The target is a PPC domain-containing protein from the Parcubacteria group.

Target sequence: MIVLSRGEEVIAALTKYCDEHGIHAAAFHAIGSVDRVKIGYYDLKKREYFFTEESGEFEVASMNGNVALVEGRPFIHAHAVLTACDEGGRVLGAHVKEAHVAVTLEVFLIALDISLSREYDEEVGLKLLKI

Starting nanobody, numbered sequentially along the chain: QVQLQESGGGLVQAGGSLRLSCAASGTSSGSNLRGWYRQAPGKEREFVATINSGGNTVYADSVKGRFTISRDNAKNTVYLQMNSLKPEDTAVYYCAVIRFRPGQDTYWGQGTQVTVSS

The predicted pose of the binder on its target:
């Protein structure tokens, strides 16, 4: 169990945690709240990500991801479903580039005793898991 | 500002050994991931080895069992002991300081040439 505090950036904090604990392969899920996010999707035709930055109080209804090695370093791949706390009640779901903890984020992480890495895939233009 | 200085490269016969050093300044010695990467002519830079502040290591498959990364936190220095060298190990070797902060990039040294003759 990893608990992130207000002001921490989720991807950077999880990457640092995995590095410090020698975690090279893992699965995780999280719930909590964030107040600033950089989220997006990959456009396969353009071979690039498109990101949007959003501010406001969001409940993290779901965050799921994995940890693998990219060039000898832990790499966090995460997707989330975020619900806005305002009257609009917007739901955002996407790939997470950055997320900043508003109150708390509770992360269940299960380390795996396997070799897991990502390598560039020429067909899609991304670093994909290699099993 | 982070500065990295590699040393210990040179010409060596196949089967020989070299020890590379990388001294860092402008960063604390115990708070980041350090690594060695290499680039052969006409190829992309490739991962060789990393070591974290706690001493946990990762190696590329191509060097596992032949190369050993180590660090001396008192000297803010990392080393790469390269044994049983092969001609395919010929490359410019770069050391790196990898930081885990939003928007922070990896810092690279200038590189040191390693040439393994057959």
């Amino acid at each position: 169990m990893i608990v992130l505090s207000r002001g921490e950036e989720v991807i950077a904090a999880l990457t640092k945690y995995c590095d410090e604990h020698g975690i090279h392969a893992a699965a995780f899920h999280a719930i909590g709240s964030v107040d600033r996010v950089k989220i997006g999707y990959y456009d396969l035709k353009k071979r690039e990500y498109f990101f949007t930055e959003e501010s406001g109080e969001f409940e993290v209804a779901s965050m799921n991801g994995n940890v693998a090695l990219v060039e000898g370093r832990p790499f966090i791949h995460a997707h989330a479903v975020l619900t806005a706390c305002d009257e609009g009640g917007r739901v955002l779901g996407a790939h997470v580039k950055e997320a900043h903890v508003a109150v708390t984020l509770e992360v269940f992480l299960i380390a795996l005793d396997i070799s897991l890495s990502r390598e560039y895939d020429e067909e899609v233009g991304l670093k994909l898991l290699k099993i | 500002q982070v500065q990295l200085q590699e040393s210990g490269g040179g010409l060596v016969q196949a089967g020989g050994s070299l020890r590379l050093s990388c001294a860092a300044s402008g960063t604390s010695s115990g708070s980041n991931l350090r690594g060695w990467y290499r680039q052969a002519p006409g190829k992309e830079r490739e991962f060789v080895a990393t070591i974290n502040s706690g001493g946990n290591t990762v190696y590329a498959d191509s060097v596992k069992g032949r190369f050993t990364i180590s660090r001396d936190n008192a000297k803010n220095t990392v080393y790469l002991q390269m044994n049983s060298l092969k001609p395919e190990d010929t490359a410019v070797y770069y050391c790196a300081v990898i930081r885990f902060r939003p928007g922070q990039d990896t810092y690279w040294g200038q590189g040191t040439q390693v040439t393994v003759s057959s």

All structures and outcomes here are a model's predictions, untested by experiment.

Q: What does F100W do in the binder's CDR3?

A: It is predicted to weaken binding greatly. Phe100 lies against the target helix at Thr15, Lys16 and Asp19, whereas the tryptophan candidate cannot be placed reliably. The larger ring may not fit that surface.

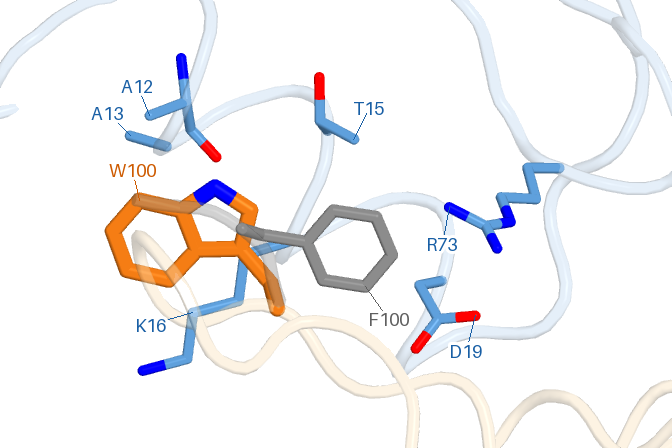
F100W near target Thr15, Lys16 and Asp19, with the old side chain gray, the new one orange and target residues blue. In every panel, a dashed line is a polar contact in that particular model; the description keeps to bonds found in a majority of the models.

Q: How does I98Y + P102N, also in CDR3, fare?

A: It is far inferior by the score. Binder Ile98 rests against target Arg73, and Pro102 against Glu9 and Ala12. With both replaced, no dependable pose emerges, and either substitution could be responsible.

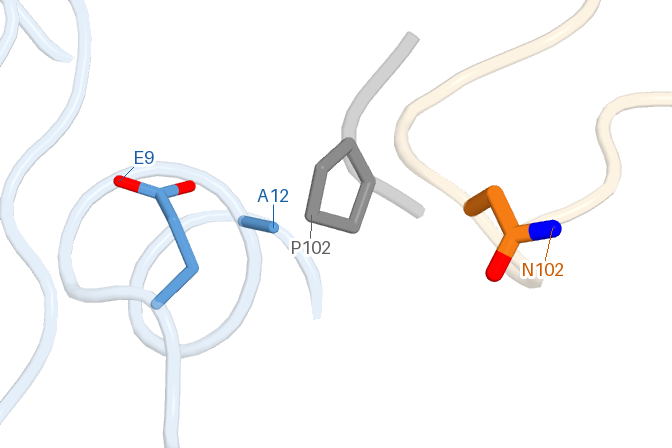
P102N, overlaid on the incumbent's pose, near target Glu9 and Ala12.

Q: What about R99F, in the same loop?

A: This candidate is much less likely to bind, by the model. Arg99 has no consistent contact with the target, yet phenylalanine leaves the pose uncertain. Contacts do not explain this; perhaps the loop's shape suffers.

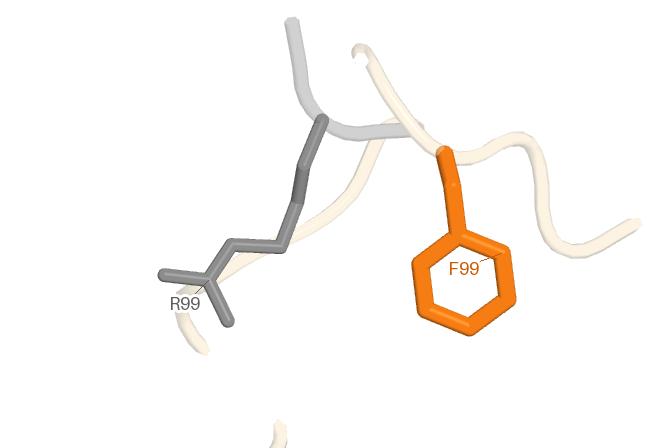
R99F, with no target residue close enough to draw.

Q: What happens with G54R + T106E, spanning CDR2 and CDR3?

A: The pair is predicted to strengthen binding and becomes the incumbent. Binder Arg54 grazes target Glu20, where glycine had no steady contact. Glu106 turns threonine's hydrogen bond with target Arg73 into a salt bridge. Both bring an opposite charge toward the target, a plausible benefit, though their shares cannot be separated.

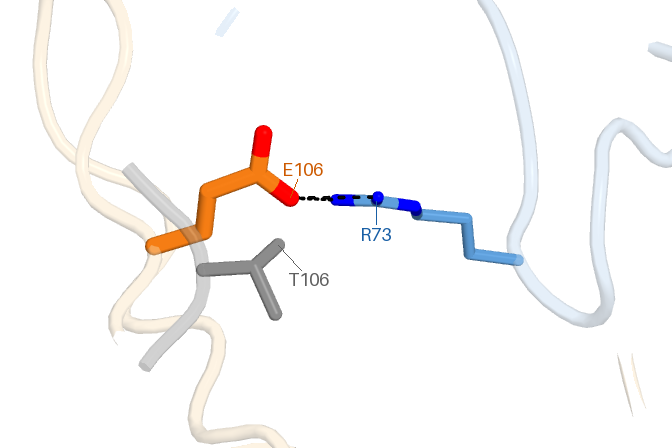
T106E beside target Arg73.

Q: How does N52R + R54K in CDR2 compare?

A: It is predicted to be severely damaging. The incumbent's Asn52 hydrogen-bonds to the backbone of target Asp19, while Arg54 brushes Glu20. The candidate has no trustworthy pose. A long arginine may be unable to replace asparagine's short-range bond, but the lysine could also matter.

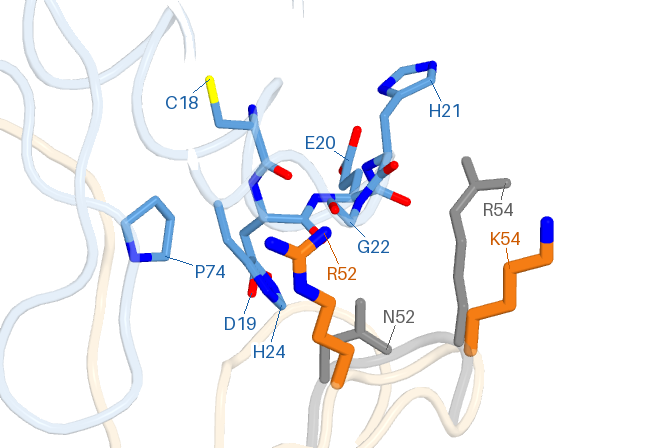
N52R + R54K, overlaid on the incumbent's pose, near target Asp19, Glu20 and His21.

Q: What comes of I98L in CDR3?

A: It is predicted to diminish binding sharply. Ile98 leans on target Arg73, and with leucine the model settles on no clear complex. The two side chains are equal in size, so isoleucine's branch near the backbone may matter for the fit or the loop's shape.

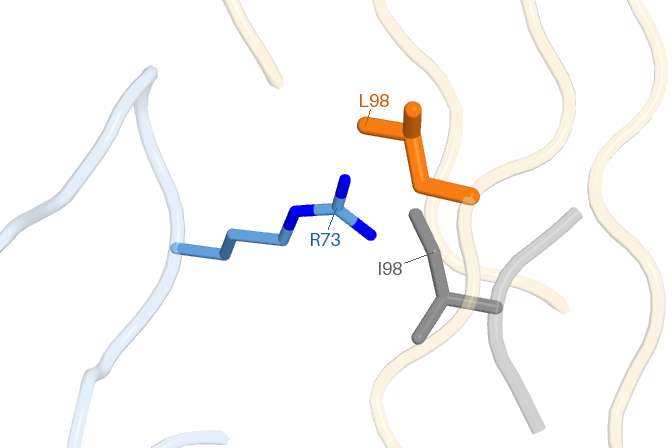
I98L beside target Arg73.

Q: And P102N by itself?

A: It is superior by the score and is carried forward. Pro102 sits against target Glu9 in the incumbent, while Asn102 only skims Ala12. The gains lie elsewhere: binder Tyr37 hydrogen-bonds to Arg73, Asn56 meets Gly22, and Val58 meets His24. Removing the rigid proline may let the nanobody settle differently. This also casts suspicion on I98Y in the earlier pair, although the background has since changed.

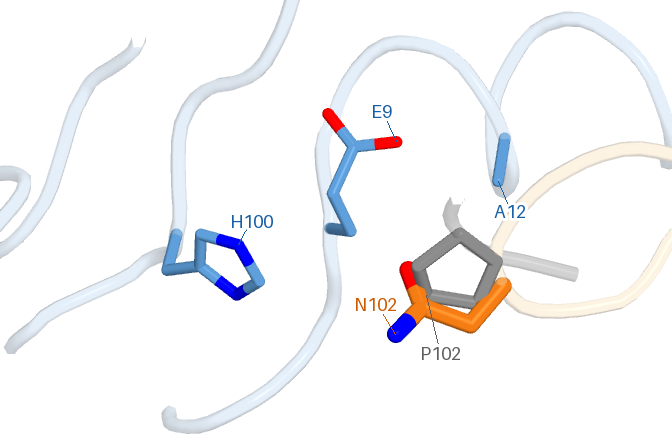
P102N near target Glu9, Ala12 and His100.

Q: Where does L33F + R54S, in CDR1 and CDR2, lead?

A: Binding is predicted to weaken greatly. Binder Leu33 lies against target Arg73 and Arg54 lightly touches Glu20, but the candidate cannot be positioned with confidence. The ring may crowd the interface, or the lost positive charge may count.

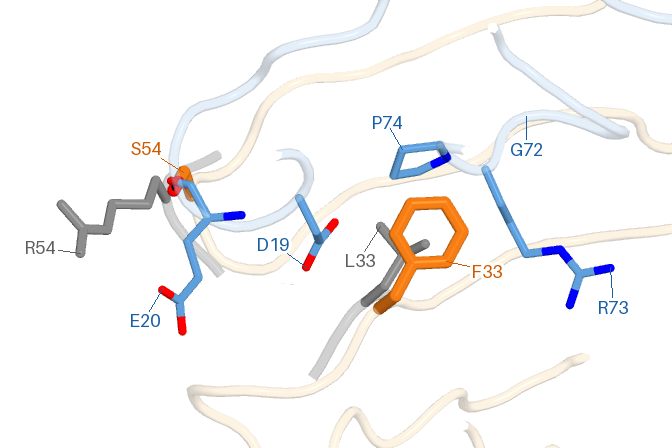
L33F + R54S near target Asp19, Glu20, Gly72 and Arg73.

Q: What of L33R + N56I, in those same loops?

A: This pair is predicted to be advantageous and takes over as incumbent. Where leucine rested on target Arg73, Arg33 forms a salt bridge with Asp19 and hydrogen-bonds to His24 and the backbone of Gly72. Binder Ile56 covers Gly22 as asparagine did, and Gln104 loses a hydrogen bond to Arg73. Arginine's reach and ability to bond in several directions offer a likely explanation, though isoleucine may contribute.

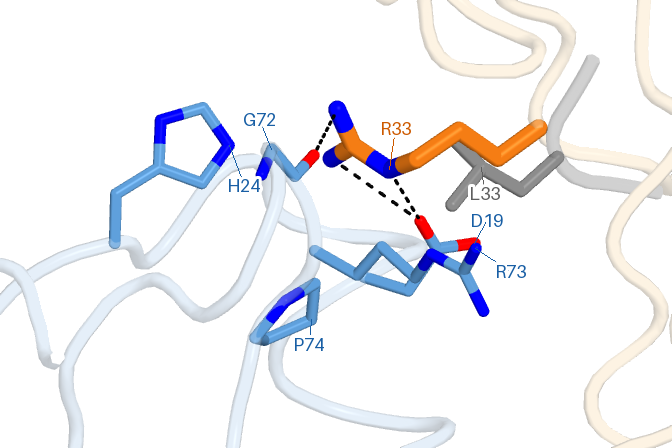
L33R among target Asp19, His24, Gly72 and Arg73.

Q: What follows from R33L + E106I, in CDR1 and CDR3?

A: The candidate is far less likely to bind, by the model. The polar network of Arg33 disappears, as does the salt bridge from Glu106 to target Arg73. The pose moves, leaving Leu33 against target Tyr120 and Ile106 just reaching Glu48. Binder Tyr37 also loses Glu71 and Arg73, and Arg54 its bond to the Glu20 backbone. The charged side chains probably help hold the nanobody in place.

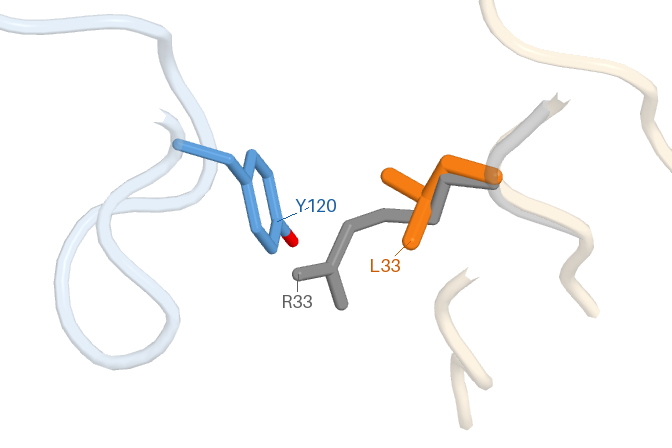
R33L near target Tyr120, with the old binder overlaid on the new pose.

Q: How about I56G + Q104G, in CDR2 and CDR3?

A: By the score, it is greatly inferior. Ile56 covers target Gly22 and Gln104 grazes Arg73, but neither glycine keeps a steady contact. The binder shifts, Arg33 and Val58 lose target His24, and Arg54 loses its Glu20 backbone bond. Less contact surface and more flexible loops could both contribute.

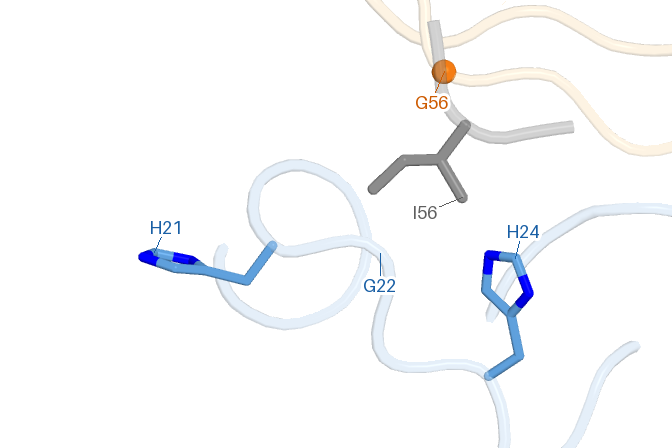
I56G near target His21, Gly22 and His24.

Q: What does F100K do in CDR3?

A: It is predicted to diminish binding drastically. Phe100 now nestles among target Thr15, Lys16, Asp19 and Pro74, while lysine yields no reliable pose. Although it could in principle pair with Asp19, lysine lacks the flat face this patch seems to favor and may be repelled by Lys16.

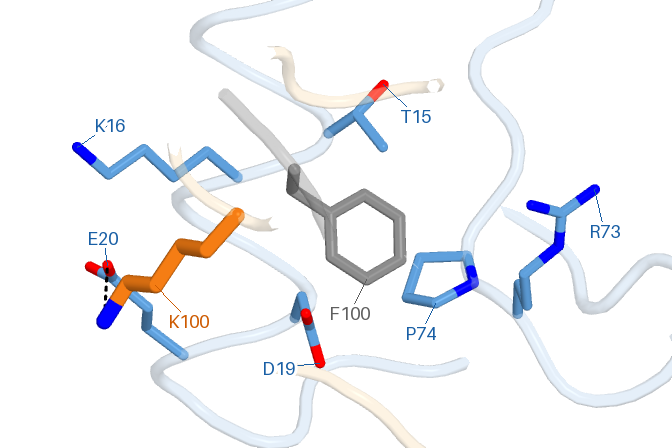
F100K near target Thr15, Lys16, Asp19 and Pro74.

Q: And I56T + F100E, in CDR2 and CDR3?

A: The model predicts heavy damage to binding. Thr56 gives up target Gly22 and only brushes His24. Glu100 trades the ring's broad contact for glancing ones with Ala12 and Thr15. Binder Arg33 gains packing against Asp19, but Arg54 loses its Glu20 backbone bond. Reduced nonpolar contact at either position may be the cause.

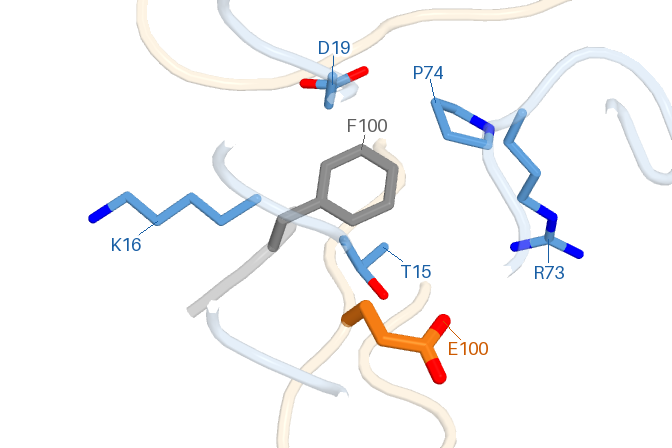
F100E near target Thr15, Lys16, Asp19 and Pro74.

Q: How does R54S + F100H turn out?

A: It is predicted to weaken binding substantially. Binder Ser54 stays near target Glu20 but lacks arginine's backbone bond. His100 keeps Lys16 and Asp19, even hydrogen-bonding to the latter, yet loses Thr15 and Pro74. The pose changes, and Glu106 no longer lies snugly against Arg73. The new hydrogen bond apparently cannot offset these losses.

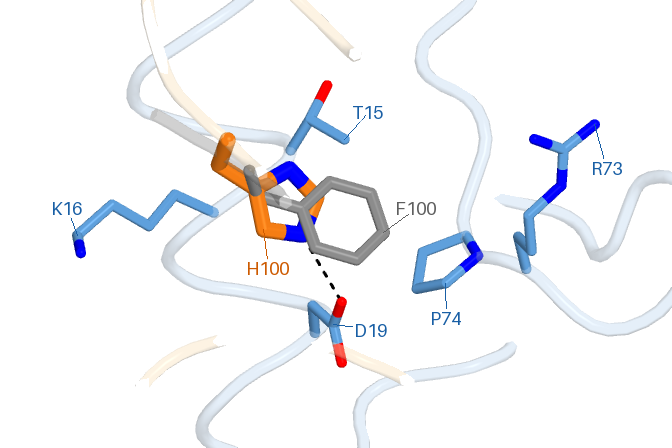
F100H near target Thr15, Lys16, Asp19 and Pro74.

Q: What is the effect of I98D + G103E in CDR3?

A: The candidate is less likely to bind, by the model. Asp98 keeps isoleucine's contact with target Arg73 and adds a salt bridge. Glu103 pairs with target Lys97, where glycine only skimmed Ala12. Binder Arg33 gains packing against Asp19, and Val58 trades His24 for Gly72, but Tyr37 loses its packing against Glu71, and Glu106 against Arg73. The added salt bridges may not repay the disturbed fit and the cost of shedding water.

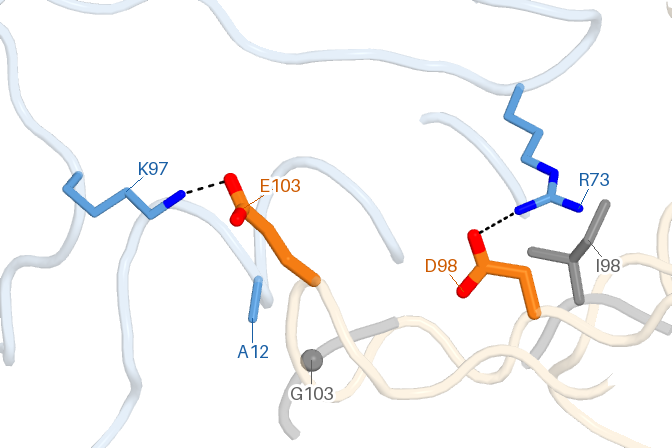
I98D + G103E near target Ala12, Arg73 and Lys97.

Q: What about R33K + T50F, in CDR1 and CDR2?

A: It is far inferior by the score. Arg33 links target Asp19, His24 and Gly72, while Thr50 rests on Gly72 and hydrogen-bonds to its backbone. The candidate has no dependable pose. Lysine keeps the charge without arginine's spread of hydrogen-bond donors, and phenylalanine replaces a hydroxyl with bulk; either could be costly.

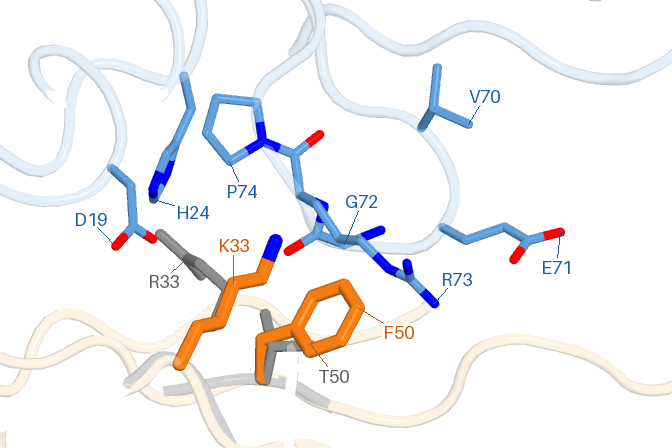
R33K + T50F, overlaid on the incumbent's pose, near target Asp19, His24 and Gly72.

Q: How does R54Y + G103L, in CDR2 and CDR3, compare?

A: It is predicted to be highly damaging. Binder Arg54 bonds to the backbone of target Glu20, and Gly103 sits at the edge of Ala12. After both substitutions the placement is uncertain. Losing the bond could explain this, as could crowding or stiffening the loop with leucine.

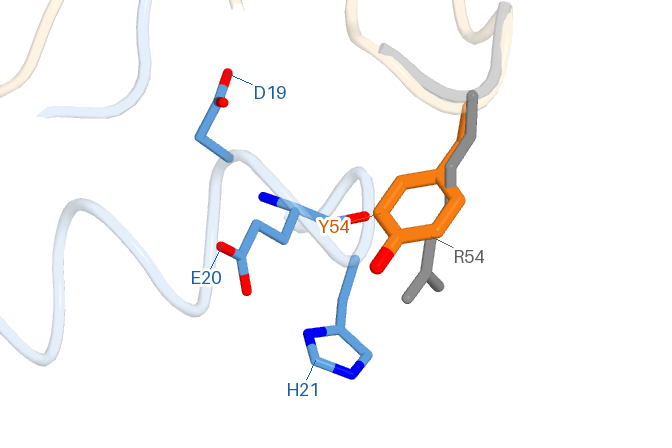
R54Y, overlaid on the incumbent's pose, near target Asp19, Glu20 and His21.

The best design carries L33R + G54R + N56I + P102N + T106E. It is far superior to the start by the score, and its predicted interface is moderately confident.

Final sequence: QVQLQESGGGLVQAGGSLRLSCAASGTSSGSNRRGWYRQAPGKEREFVATINSRGITVYADSVKGRFTISRDNAKNTVYLQMNSLKPEDTAVYYCAVIRFRNGQDEYWGQGTQVTVSS

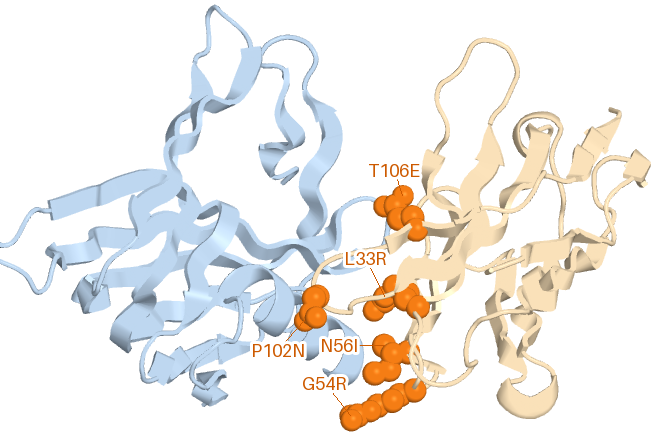
The final complex, with the target pale blue, the binder pale orange and the side chains that differ from the start as orange spheres.

The predictions favor a binder that grips both the target helix around Asp19 and the stretch from Glu71 to Pro74. Along the helix, they favor binder Phe100 against Thr15, Lys16 and Asp19, with Asn52 and Arg54 bonding to the backbone. Binder Arg33 joins the two regions through Asp19, His24 and Gly72, and nonpolar Ile56 and Val58 cover Gly22, His24 and Leu69.

Target Arg73 is met by the binder's branched Ile98, acidic Glu106 and the hydrogen bond from Tyr37. The small, polar Thr50 sits at Gly72, while framework Tyr37, Arg45 and Phe47 engage Glu71. Asparagine is favored over proline at binder position 102, apparently indirectly. Like charges remain close, binder Glu44 by target Glu122 and Arg45 by Arg73, and their cost is untested.

The clearest things to avoid are tryptophan or lysine at 100, leucine at 98 and phenylalanine at 99. Paired substitutions also caution against removing the charges at 33, 54 and 106, shrinking 56, or adding bulk at 50, 52 and 103. In these predictions, a new salt bridge or hydrogen bond is no assurance of a gain when the surrounding fit is disturbed.